# Engineering an antibody Fv against a Hint domain protein

The target is a Hedgehog/Intein (Hint) domain-containing protein from Rhodobacterales.

Target sequence, possibly a single domain: MINPFEGRAAPLSGPARDLLPITPDDNTDLSTVAVALFVETGGTVSFVTVAGETRSVSIGDFSILPVGVMRVLSTGTTASGLHGFLI

Starting Fv, with heavy chain (HC) and light chain (LC) each numbered sequentially: VH: QVQLQQSGPELVRPGVSVKISCKGSGYTFTSHFIHWVKQSHAESLEWIGVIIPGVGATNYNQKFKDKATMTVDISSSTAYLELARLTSEDSAIYYCARENLKINGFDYWGQGTLVTVSS VL: DIVMTQTPKFLLVSAGDKVTITCKASQSISDKLTWYQQKPGQSPKLLIYYASKRFTGVPDRFTGSGYGTDFTFTISTVQAEDLAVYFCQQQLQRPATFGGGTKVEIK

The predicted pose of the binder on its target:
Amino acid sequence: MINPFEGRAAPLSGPARDLLPITPDDNTDLSTVAVALFVETGGTVSFVTVAGETRSVSIGDFSILPVGVMRVLSTGTTASGLHGFLI
Amino acid sequence: QVQLQQSGPELVRPGVSVKISCKGSGYTFTSHFIHWVKQSHAESLEWIGVIIPGVGATNYNQKFKDKATMTVDISSSTAYLELARLTSEDSAIYYCARENLKINGFDYWGQGTLVTVSS
Amino acid sequence: DIVMTQTPKFLLVSAGDKVTITCKASQSISDKLTWYQQKPGQSPKLLIYYASKRFTGVPDRFTGSGYGTDFTFTISTVQAEDLAVYFCQQQLQRPATFGGGTKVEIK
């Protein structure tokens, strides 16, 4: 079996290598920066971007937010089923 | 230079409310969290809660949930703490503090606002 | 709530002495421990974050160590200007709780 991800640097614009669930937490960064978020149940998502800014957006069910995220905040987040795309 | 400037001392009667201000300057107000801390005496610090200025969302210590209300005004870079139905047990110094998210620490504190509740 | 037990409550020392303060958490807080200094009549100042890292401008005589539940703060050679109350704080779990403080006096 050939693994096209093996031995190559992953581009930011290509498919992610993994998708991991996120538990929102005001005090802890994600274990690795997510290049995008997936949201199963819509609502408000509050987060810290790779630029260091705190942002909040309303987003629908089964939606992708394509922004680099360092932390997903529990305060101000009503959306659920959050997952981070990882390179 | 980063500064948090709080409103002046309050002397109030029991049962009234007071609203304390905390104006941030020298940094991007929405890039940091604002916490409120009560100091009843020199060796008693209690966390009241946090407000996220960029979002307006709050998280309260359950002990203070019915006592304290935190708000922000982004346009003036000012956070507020309102204390309701004051009693003598609410007499304390109240601090605002900025959390630096990279270090999970309160890197700058306001000068404190003395609230004295007297009959 | 996570209880932070800080000892001792009071130290009377001479200039040049080593000061050691401990904080014990009721459950693991990993490295999410912060140390503050509050001089008389002033607001607290951040000294140490993530248990062991000095904040900007903090002199080398202030150090911290520990992980999990047992944390230590040390002033290697105390100076007259170090007269203050010192607090630990955990920020792993809300409410963010403080230790009961240690008053350091210089004779």
């Amino acid at each position: 079996m050939i693994n096209p991800f093996e031995g190559r640097a992953a581009p930011l614009s290509g498919p992610a290598r993994d998708l991991l669930p996120i538990t929102p937490d005001d005090n802890t960064d994600l274990s690795t920066v997510a290049v995008a978020l997936f949201v199963e149940t819509g609502g408000t998502v509050s987060f810290v971007t790779v630029a260091g800014e705190t942002r909040s957006v309303s987003i629908g069910d089964f939606s992708i937010l394509p922004v680099g995220v360092m932390r997903v905040l529990s305060t101000g987040t009503t959306a659920s089923g959050l997952h981070g795309f990882l390179i | 230079q980063v500064q948090l400037q709080q409103s002046g001392p309050e002397l109030v009667r029991p049962g009234v409310s007071v609203k304390i201000s905390c104006k941030g300057s020298g940094y991007t107000f929405t890039s940091h969290f604002i916490h409120w801390v009560k100091q009843s005496h020199a060796e008693s610090l209690e966390w009241i809660g946090v407000i996220i200025p960029g979002v307006g969302a709050t998280n309260y210590n359950q002990k203070f949930k019915d006592k304290a209300t935190m708000t922000v005004d982004i346009s003036s870079s000012t956070a507020y703490l309102e204390l309701a139905r004051l009693t003598s047990e609410d007499s304390a110094i109240y601090y605002c503090a900025r959390e630096n998210l990279k270090i999970n620490g309160f890197d700058y504190w306001g000068q404190g606002t003395l609230v004295t509740v007297s009959s | 709530d996570i209880v932070m037990t800080q000892t001792p409550k009071f130290l009377l020392v001479s200039a040049g002495d080593k000061v050691t303060i401990t904080c014990k958490a009721s459950q693991s807080i990993s490295d999410k421990l912060t140390w503050y200094q509050q001089k008389p009549g002033q607001s607290p100042k951040l000294l140490i974050y993530y248990a062991s890292k000095r904040f900007t401008g903090v002199p080398d005589r202030f150090t911290g160590s520990g992980y999990g539940t047992d944390f230590t703060f040390t002033i290697s050679t105390v100076q007259a200007e170090d007269l203050a109350v010192y607090f630990c704080q955990q920020q792993l779990q809300r409410p963010a709780t403080f230790g009961g403080g240690t008053k350091v006096e210089i004779k």

All structures and effects described here come from comparing computed models, and none has been measured.

## The heavy-chain loops

Trial 1 introduces HC Ala57→Glu, which is predicted to be damaging relative to the parent, the best design so far. Ala57, in CDR-H2, rests against target Thr75, and a long, charged side chain may not fit there. The variant cannot be placed reliably on the target, so alanine stays.

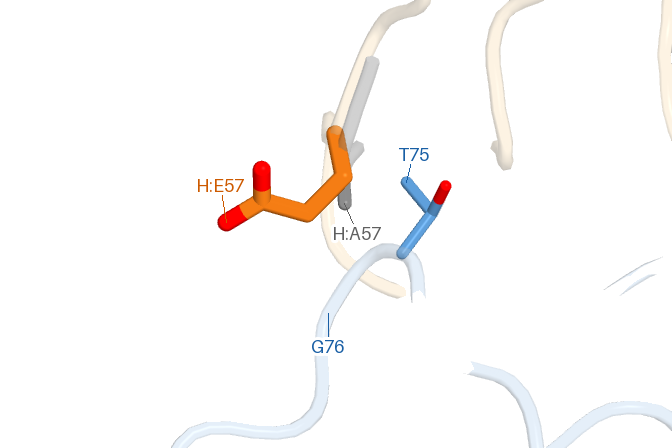
HC Ala57→Glu near target Thr75 and Gly76, with the old side chain gray, the new one orange and target residues blue. Each close-up shows one of several predicted models, with close polar atoms joined by dashes; the text follows the consensus of the predictions, so the two can differ.

Trial 2 combines HC Thr58→His and HC Leu101→Trp, and predicted binding is reduced. In the parent, Thr58 grazes target Thr75, while Leu101 in CDR-H3 makes a backbone hydrogen bond to target Arg71. Either new ring could crowd the interface, but the variant's position is too uncertain to say which.

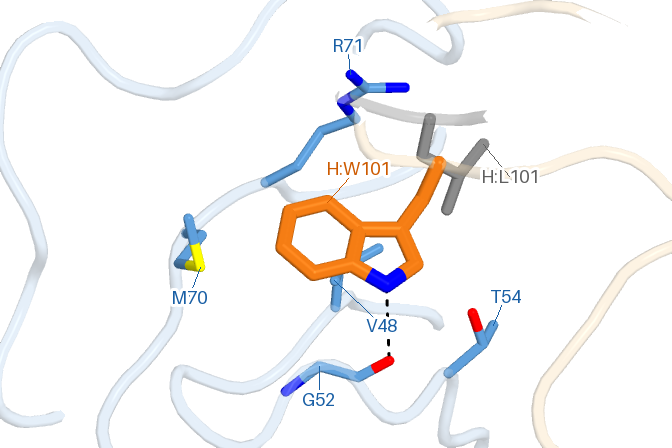
HC Leu101→Trp among target Val48, Thr54, Met70 and Arg71.

In trial 3, HC Leu101→Met alone also reduces predicted binding, and no dependable complex emerges. The bond to target Arg71 uses the backbone, so it does not explain the loss. Leucine's branched shape may support the loop in a way that flexible methionine cannot.

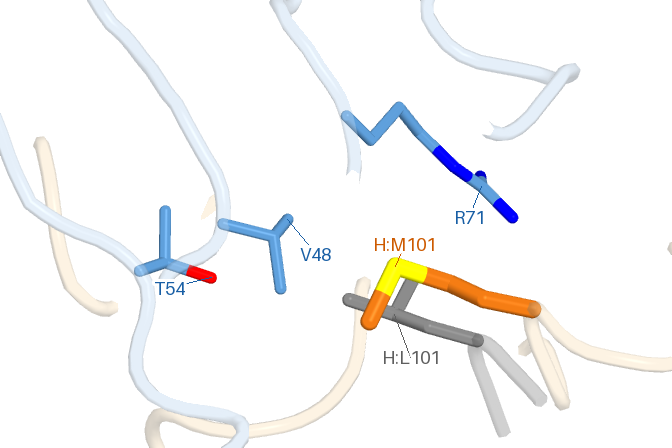
HC Leu101→Met beside target Val48, Thr54 and Arg71.

Trial 4 pairs HC Ser31→Thr with HC Asn59→Gly and is predicted to be damaging. Ser31, in CDR-H1, has no consistent partner in this parent, whereas Asn59 lies against target Thr75. Glycine removes that side chain and may loosen CDR-H2, although the unresolved binding mode leaves either mutation a possible cause.

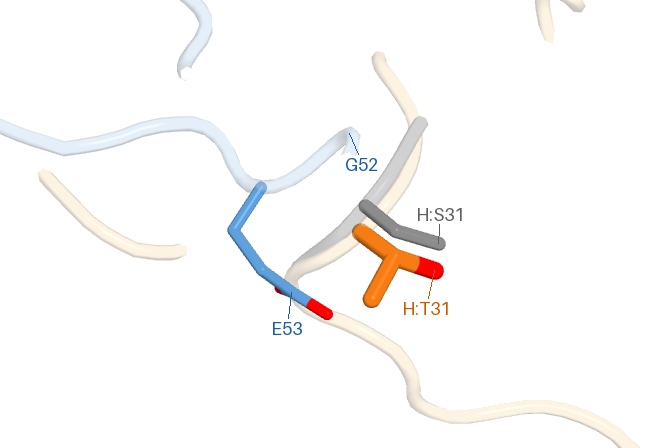
HC Ser31→Thr near target Gly52 and Glu53, with the variant overlaid on the parent's pose.

With HC Phe33→Pro in trial 5, predicted binding is again reduced. Phe33, in CDR-H1, covers target Leu73. Proline offers much less hydrophobic surface and constrains the backbone, which may explain why the variant finds no well-defined position.

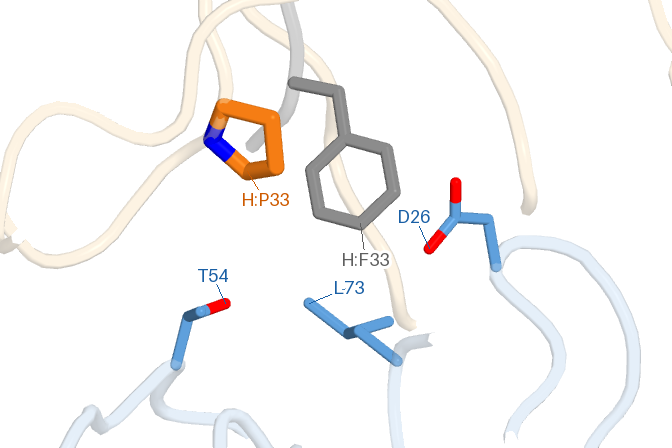
HC Phe33→Pro with target Asp26, Thr54 and Leu73.

Trial 6 makes two CDR-H3 mutations, HC Leu101→Phe and HC Asn104→Thr, which together are predicted to be damaging. The parent hydrogen-bonds to target Arg71 through the Leu101 backbone, and to the backbone of target Asn27 through Asn104. A rigid ring and a shorter polar side chain could each disturb this arrangement, but the model is too uncertain to tell. The starting design remains the parent.

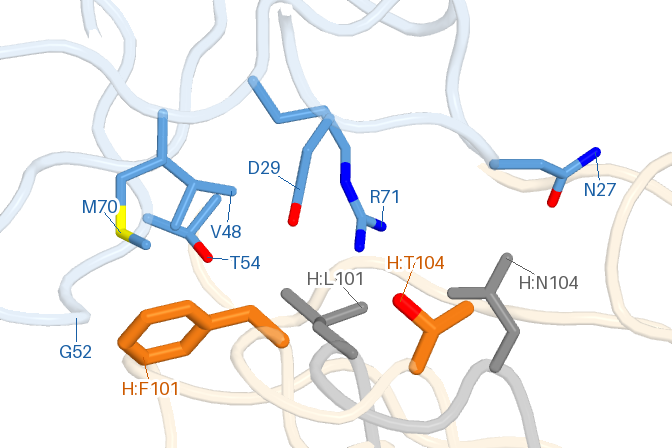
HC Leu101→Phe and HC Asn104→Thr near target Asn27, Val48 and Arg71.

Trial 7, HC Phe33→Trp, is predicted to be advantageous. Tryptophan keeps the contact with target Leu73 and also reaches target Thr54, both packing against it and forming a hydrogen bond. An indole plausibly suits this site because it offers a broad nonpolar face to the leucine and an NH donor to the threonine.

CDR-H2 also engages the same strand more fully: HC Ile52 now meets target Thr54, and HC Val55 adds target Thr54 and Arg55. This variant becomes the parent.

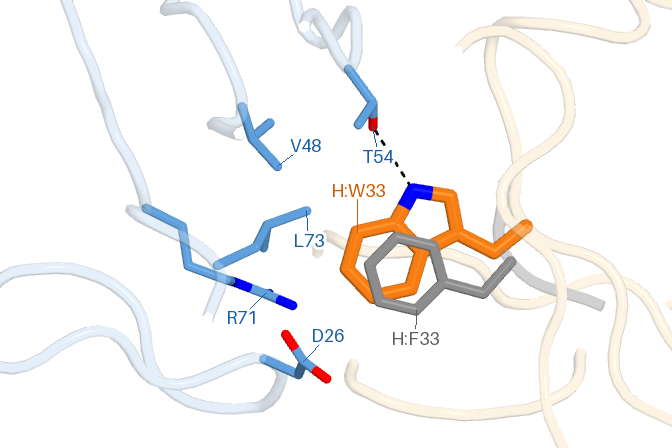
HC Phe33→Trp with target Val48, Thr54, Arg71 and Leu73.

## The Thr54 strand and the Asp26 loop

In trial 8, HC Val55→Ile and LC Arg94→Asn greatly improve predicted binding. Ile55 lies along target Thr54, Arg55 and Ser56, as valine does, and its extra carbon may fill the space better. In CDR-L3, the salt bridge from Arg94 to target Asp26 gives way to hydrogen bonds from Asn94 to both Asp26 and Asn27. A compact amide that can donate and accept may match this polar loop better than a long cation.

Elsewhere, HC Asn59 gains a hydrogen bond to target Thr75 and HC Asn104 gains one to target Arg71, while HC Ile52 loses contact with Thr75. Neither mutation can be credited separately, and both are carried forward.

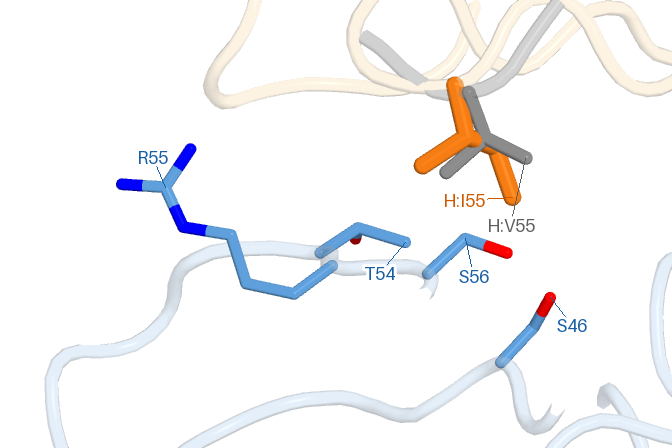
HC Val55→Ile along target Thr54, Arg55 and Ser56, with Ser46 nearby.

Trial 9 tests HC Ile52→Thr with HC Leu101→Tyr, and the pair is predicted to be severely damaging. In this parent, Ile52 packs against target Thr54, and Leu101 contacts target Val48 while keeping its backbone bond to Arg71. Adding hydroxyl groups and changing size at two nonpolar contacts may spoil their fit. No credible placement results.

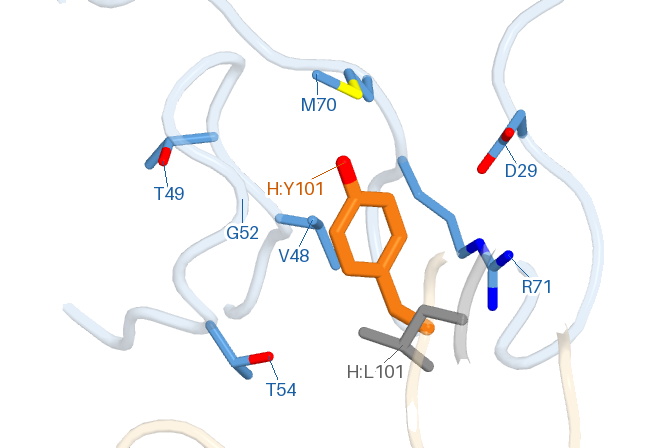
HC Leu101→Tyr among target Val48, Thr54, Met70 and Arg71.

Predicted binding is also sharply reduced by HC Ser31→Trp and LC Asn94→Asp in trial 10. Ser31 by now hydrogen-bonds to target Glu53, and tryptophan replaces its small hydroxyl with a bulky ring. Asp94 removes the amide donor serving target Asp26 and Asn27 and brings a negative charge toward Asp26. Either could account for the poorly defined complex.

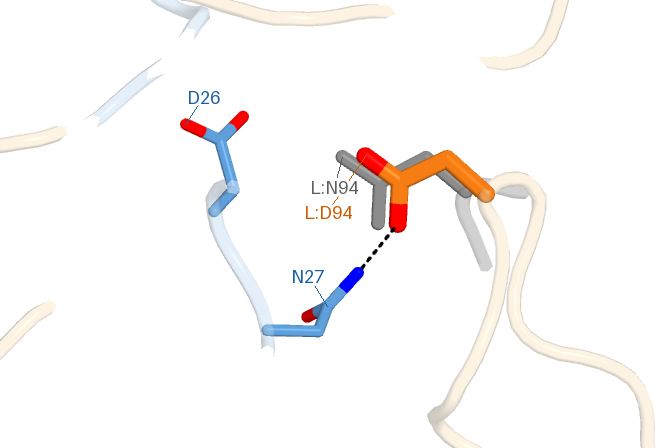
LC Asn94→Asp next to target Asp26 and Asn27.

Trial 11 combines HC Ile52→Val and HC Ile55→Met, and predicted binding is greatly reduced. Both parental isoleucines press on target Thr54, with Ile55 extending over Arg55 and Ser56. The replacements remain hydrophobic, yet the variant has no settled orientation, suggesting that shape matters on this strand.

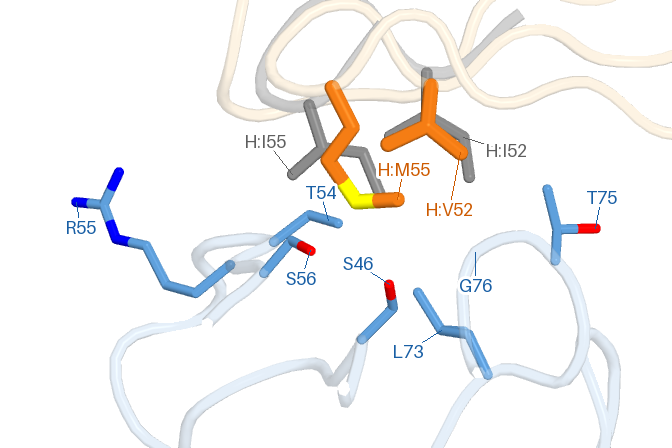
HC Ile52→Val and HC Ile55→Met near target Thr54, Arg55, Ser56 and Thr75.

Trial 12 introduces LC Gln91→Gly and LC Ala96→Leu in CDR-L3, and predicted binding is improved. Position 91 only brushes target Asn27 before and after, and Leu96 adds a faint contact with it where alanine has none.

The clearer changes involve other residues. LC Lys32 gains a hydrogen bond to the backbone of target Asn27, and the LC Leu92 backbone also bonds to Asn27, while HC Asn104 loses its bonds to Asn27 and Arg71. The pair may reshape CDR-L3 so that the light chain takes over this loop. Both mutations enter the parent.

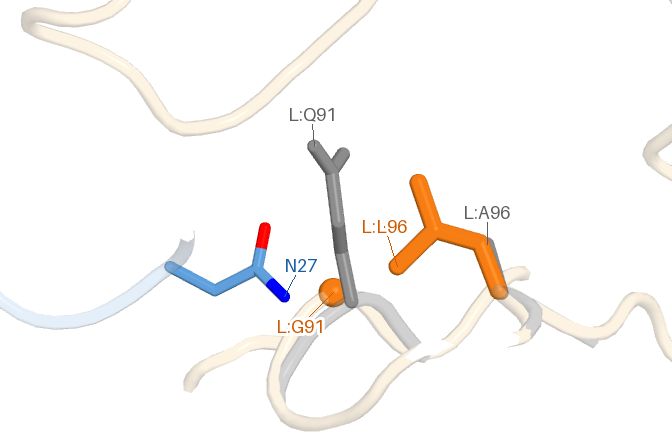
LC Gln91→Gly and LC Ala96→Leu near target Asn27.

## CDR-H3 and CDR-H2 with their neighbors

In trial 13, HC Leu101→Thr with HC Asn104→Gln is predicted to be damaging. Thr101 makes a backbone hydrogen bond to target Arg71 but lacks leucine's packing against Val48. Gln104 bonds to the backbone of target Asn27, which Asn104 now scarcely reaches, and LC Leu92 loses its bond to that residue. The new hydrogen bonds apparently do not compensate for what is given up.

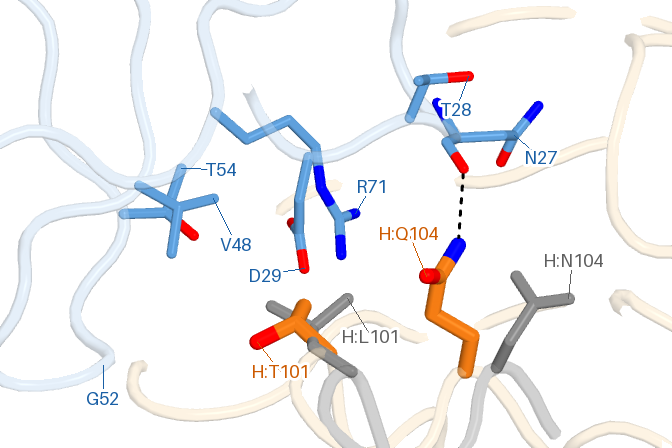
HC Leu101→Thr and HC Asn104→Gln with target Asn27, Val48 and Arg71.

Trial 14, HC Ile55→Tyr plus HC Ala57→Arg, greatly reduces predicted binding and gives no reliable complex. Ile55 fits along the target's Thr54 strand, and Ala57 just touches target Thr75 and Gly76. Both replacements are much larger. Since glutamate at position 57 also fares poorly, limited room is a more consistent explanation there than the sign of the charge.

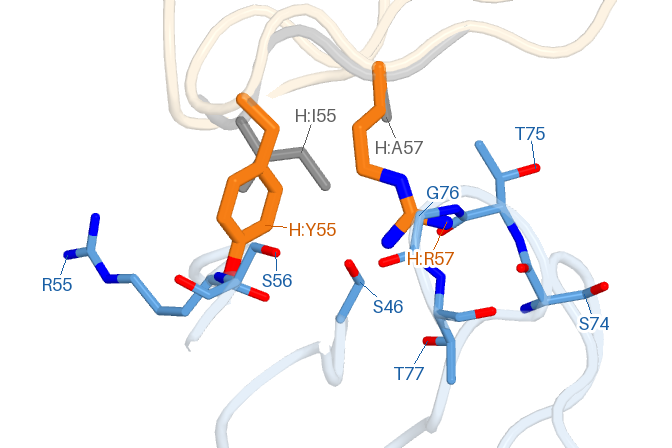
HC Ile55→Tyr and HC Ala57→Arg near target Arg55, Ser56, Thr75 and Gly76, overlaid on the parent's pose.

Trial 15 couples HC Ile55→Ser with the reversion LC Gly91→Gln, and predicted binding is reduced. Serine gives up the packing across target Thr54, Arg55 and Ser56, keeping only a light touch on Ser56. Position 91 still skims target Asn27.

HC Ile52 regains contact with target Thr75 and HC Asn104 regains its bond to the Asn27 backbone, but the bonds from HC Asn59 to Thr75 and from LC Leu92 to Asn27 disappear. Lost strand packing is a plausible cause, though the reversion may contribute.

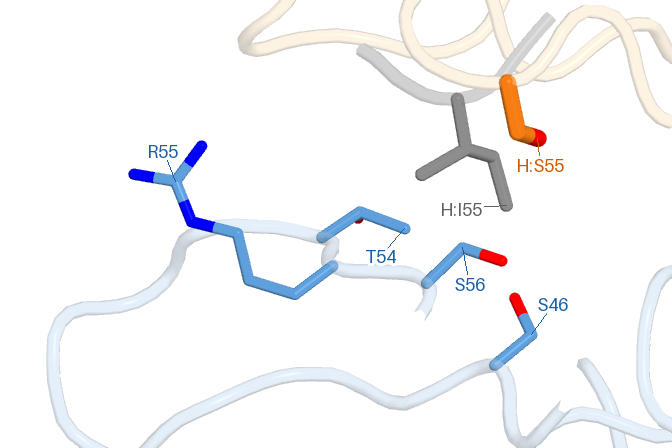
HC Ile55→Ser beside target Ser46, Thr54, Arg55 and Ser56.

## Around the light-chain loops

HC Ile52→Leu and LC Asn94→His, in trial 16, are predicted to be highly damaging. Leucine shifts the branch point of a side chain resting on target Thr54, and histidine puts a ring in place of the amide bonded to target Asp26 and Asn27. Either might upset a close fit, but the variant's placement is too doubtful to show this.

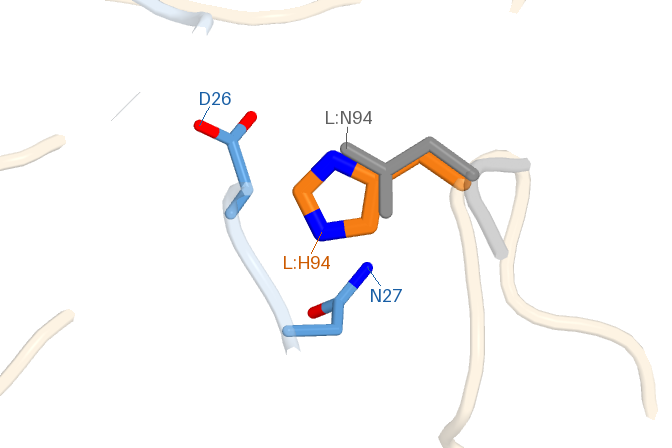
LC Asn94→His near target Asp26 and Asn27, overlaid on the parent's pose.

Trial 17, LC Leu92→Tyr, is predicted to be tolerated. The backbone hydrogen bond to target Asn27 is lost, and tyrosine makes only glancing contacts with target Asp25 and Asn27. This position appears to have room for a ring without profiting from one, and the parent keeps leucine.

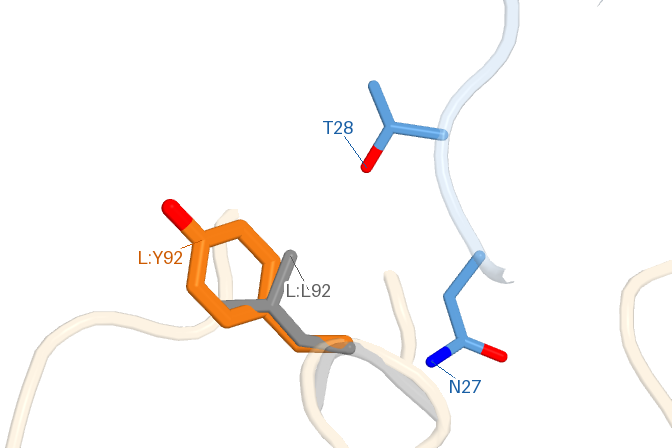
LC Leu92→Tyr beside target Asn27 and Thr28.

In trial 18, LC Asp31→Asn leaves predicted binding essentially unchanged. Neither side chain at this CDR-L1 position makes steady contact with the target. The backbone bond from LC Leu92 to target Asn27 again disappears without evident cost, suggesting that it is dispensable. The parent is retained.

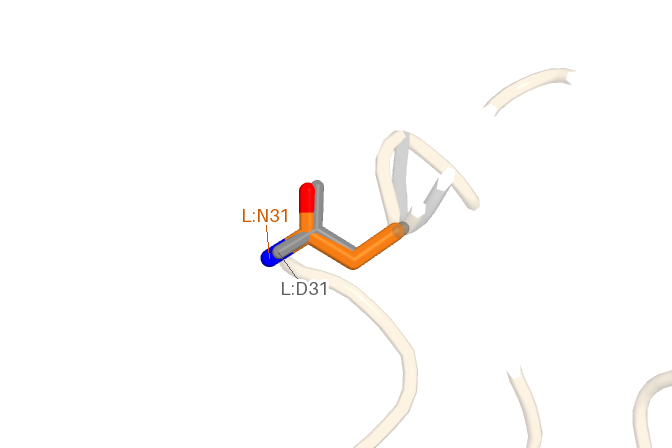
LC Asp31→Asn, with no target residue close enough to be drawn.

## What the target asks of a binder

The best design is that of trial 12, carrying HC Phe33→Trp, HC Val55→Ile, LC Gln91→Gly, LC Arg94→Asn and LC Ala96→Leu. Its predicted binding is greatly improved over the start, although the modelled interface is only moderately certain.

Its sequence is: VH: QVQLQQSGPELVRPGVSVKISCKGSGYTFTSHWIHWVKQSHAESLEWIGVIIPGIGATNYNQKFKDKATMTVDISSSTAYLELARLTSEDSAIYYCARENLKINGFDYWGQGTLVTVSS VL: DIVMTQTPKFLLVSAGDKVTITCKASQSISDKLTWYQQKPGQSPKLLIYYASKRFTGVPDRFTGSGYGTDFTFTISTVQAEDLAVYFCQQGLQNPLTFGGGTKVEIK

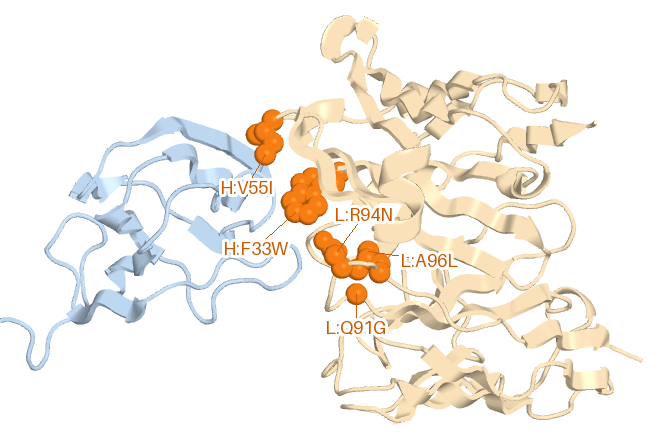
The whole complex, with the target pale blue, the binder pale orange and side chains that differ from the start as orange spheres.

The predictions favor close packing around target Thr54. HC Trp33, the only improvement traced to a single mutation, covers Thr54 and Leu73 and supplies a hydrogen bond. Branched hydrophobic side chains complete the patch: HC Ile52 and Ile55 on the Thr54 strand, and HC Leu101 on target Val48. At its edges, the models retain small or polar residues, with HC Ser31 bonded to target Glu53, HC Asn59 bonded to target Thr75, and HC Ala57 beside Thr75.

At the target's Asp26–Asn27 loop, the predictions favor hydrogen bonds from a neutral amide at LC 94 and from LC Lys32, with LC Gly91 and Leu96 kept as a pair. LC positions 31 and 92 each tolerate the one substitution tried.

The predictions argue against proline at HC 33, long charged residues at HC 57, and replacing HC Leu101 even with methionine. With less certainty, because the evidence comes from paired mutations, they also disfavor replacing either isoleucine at HC 52 and 55, or placing an acid or a ring at LC 94.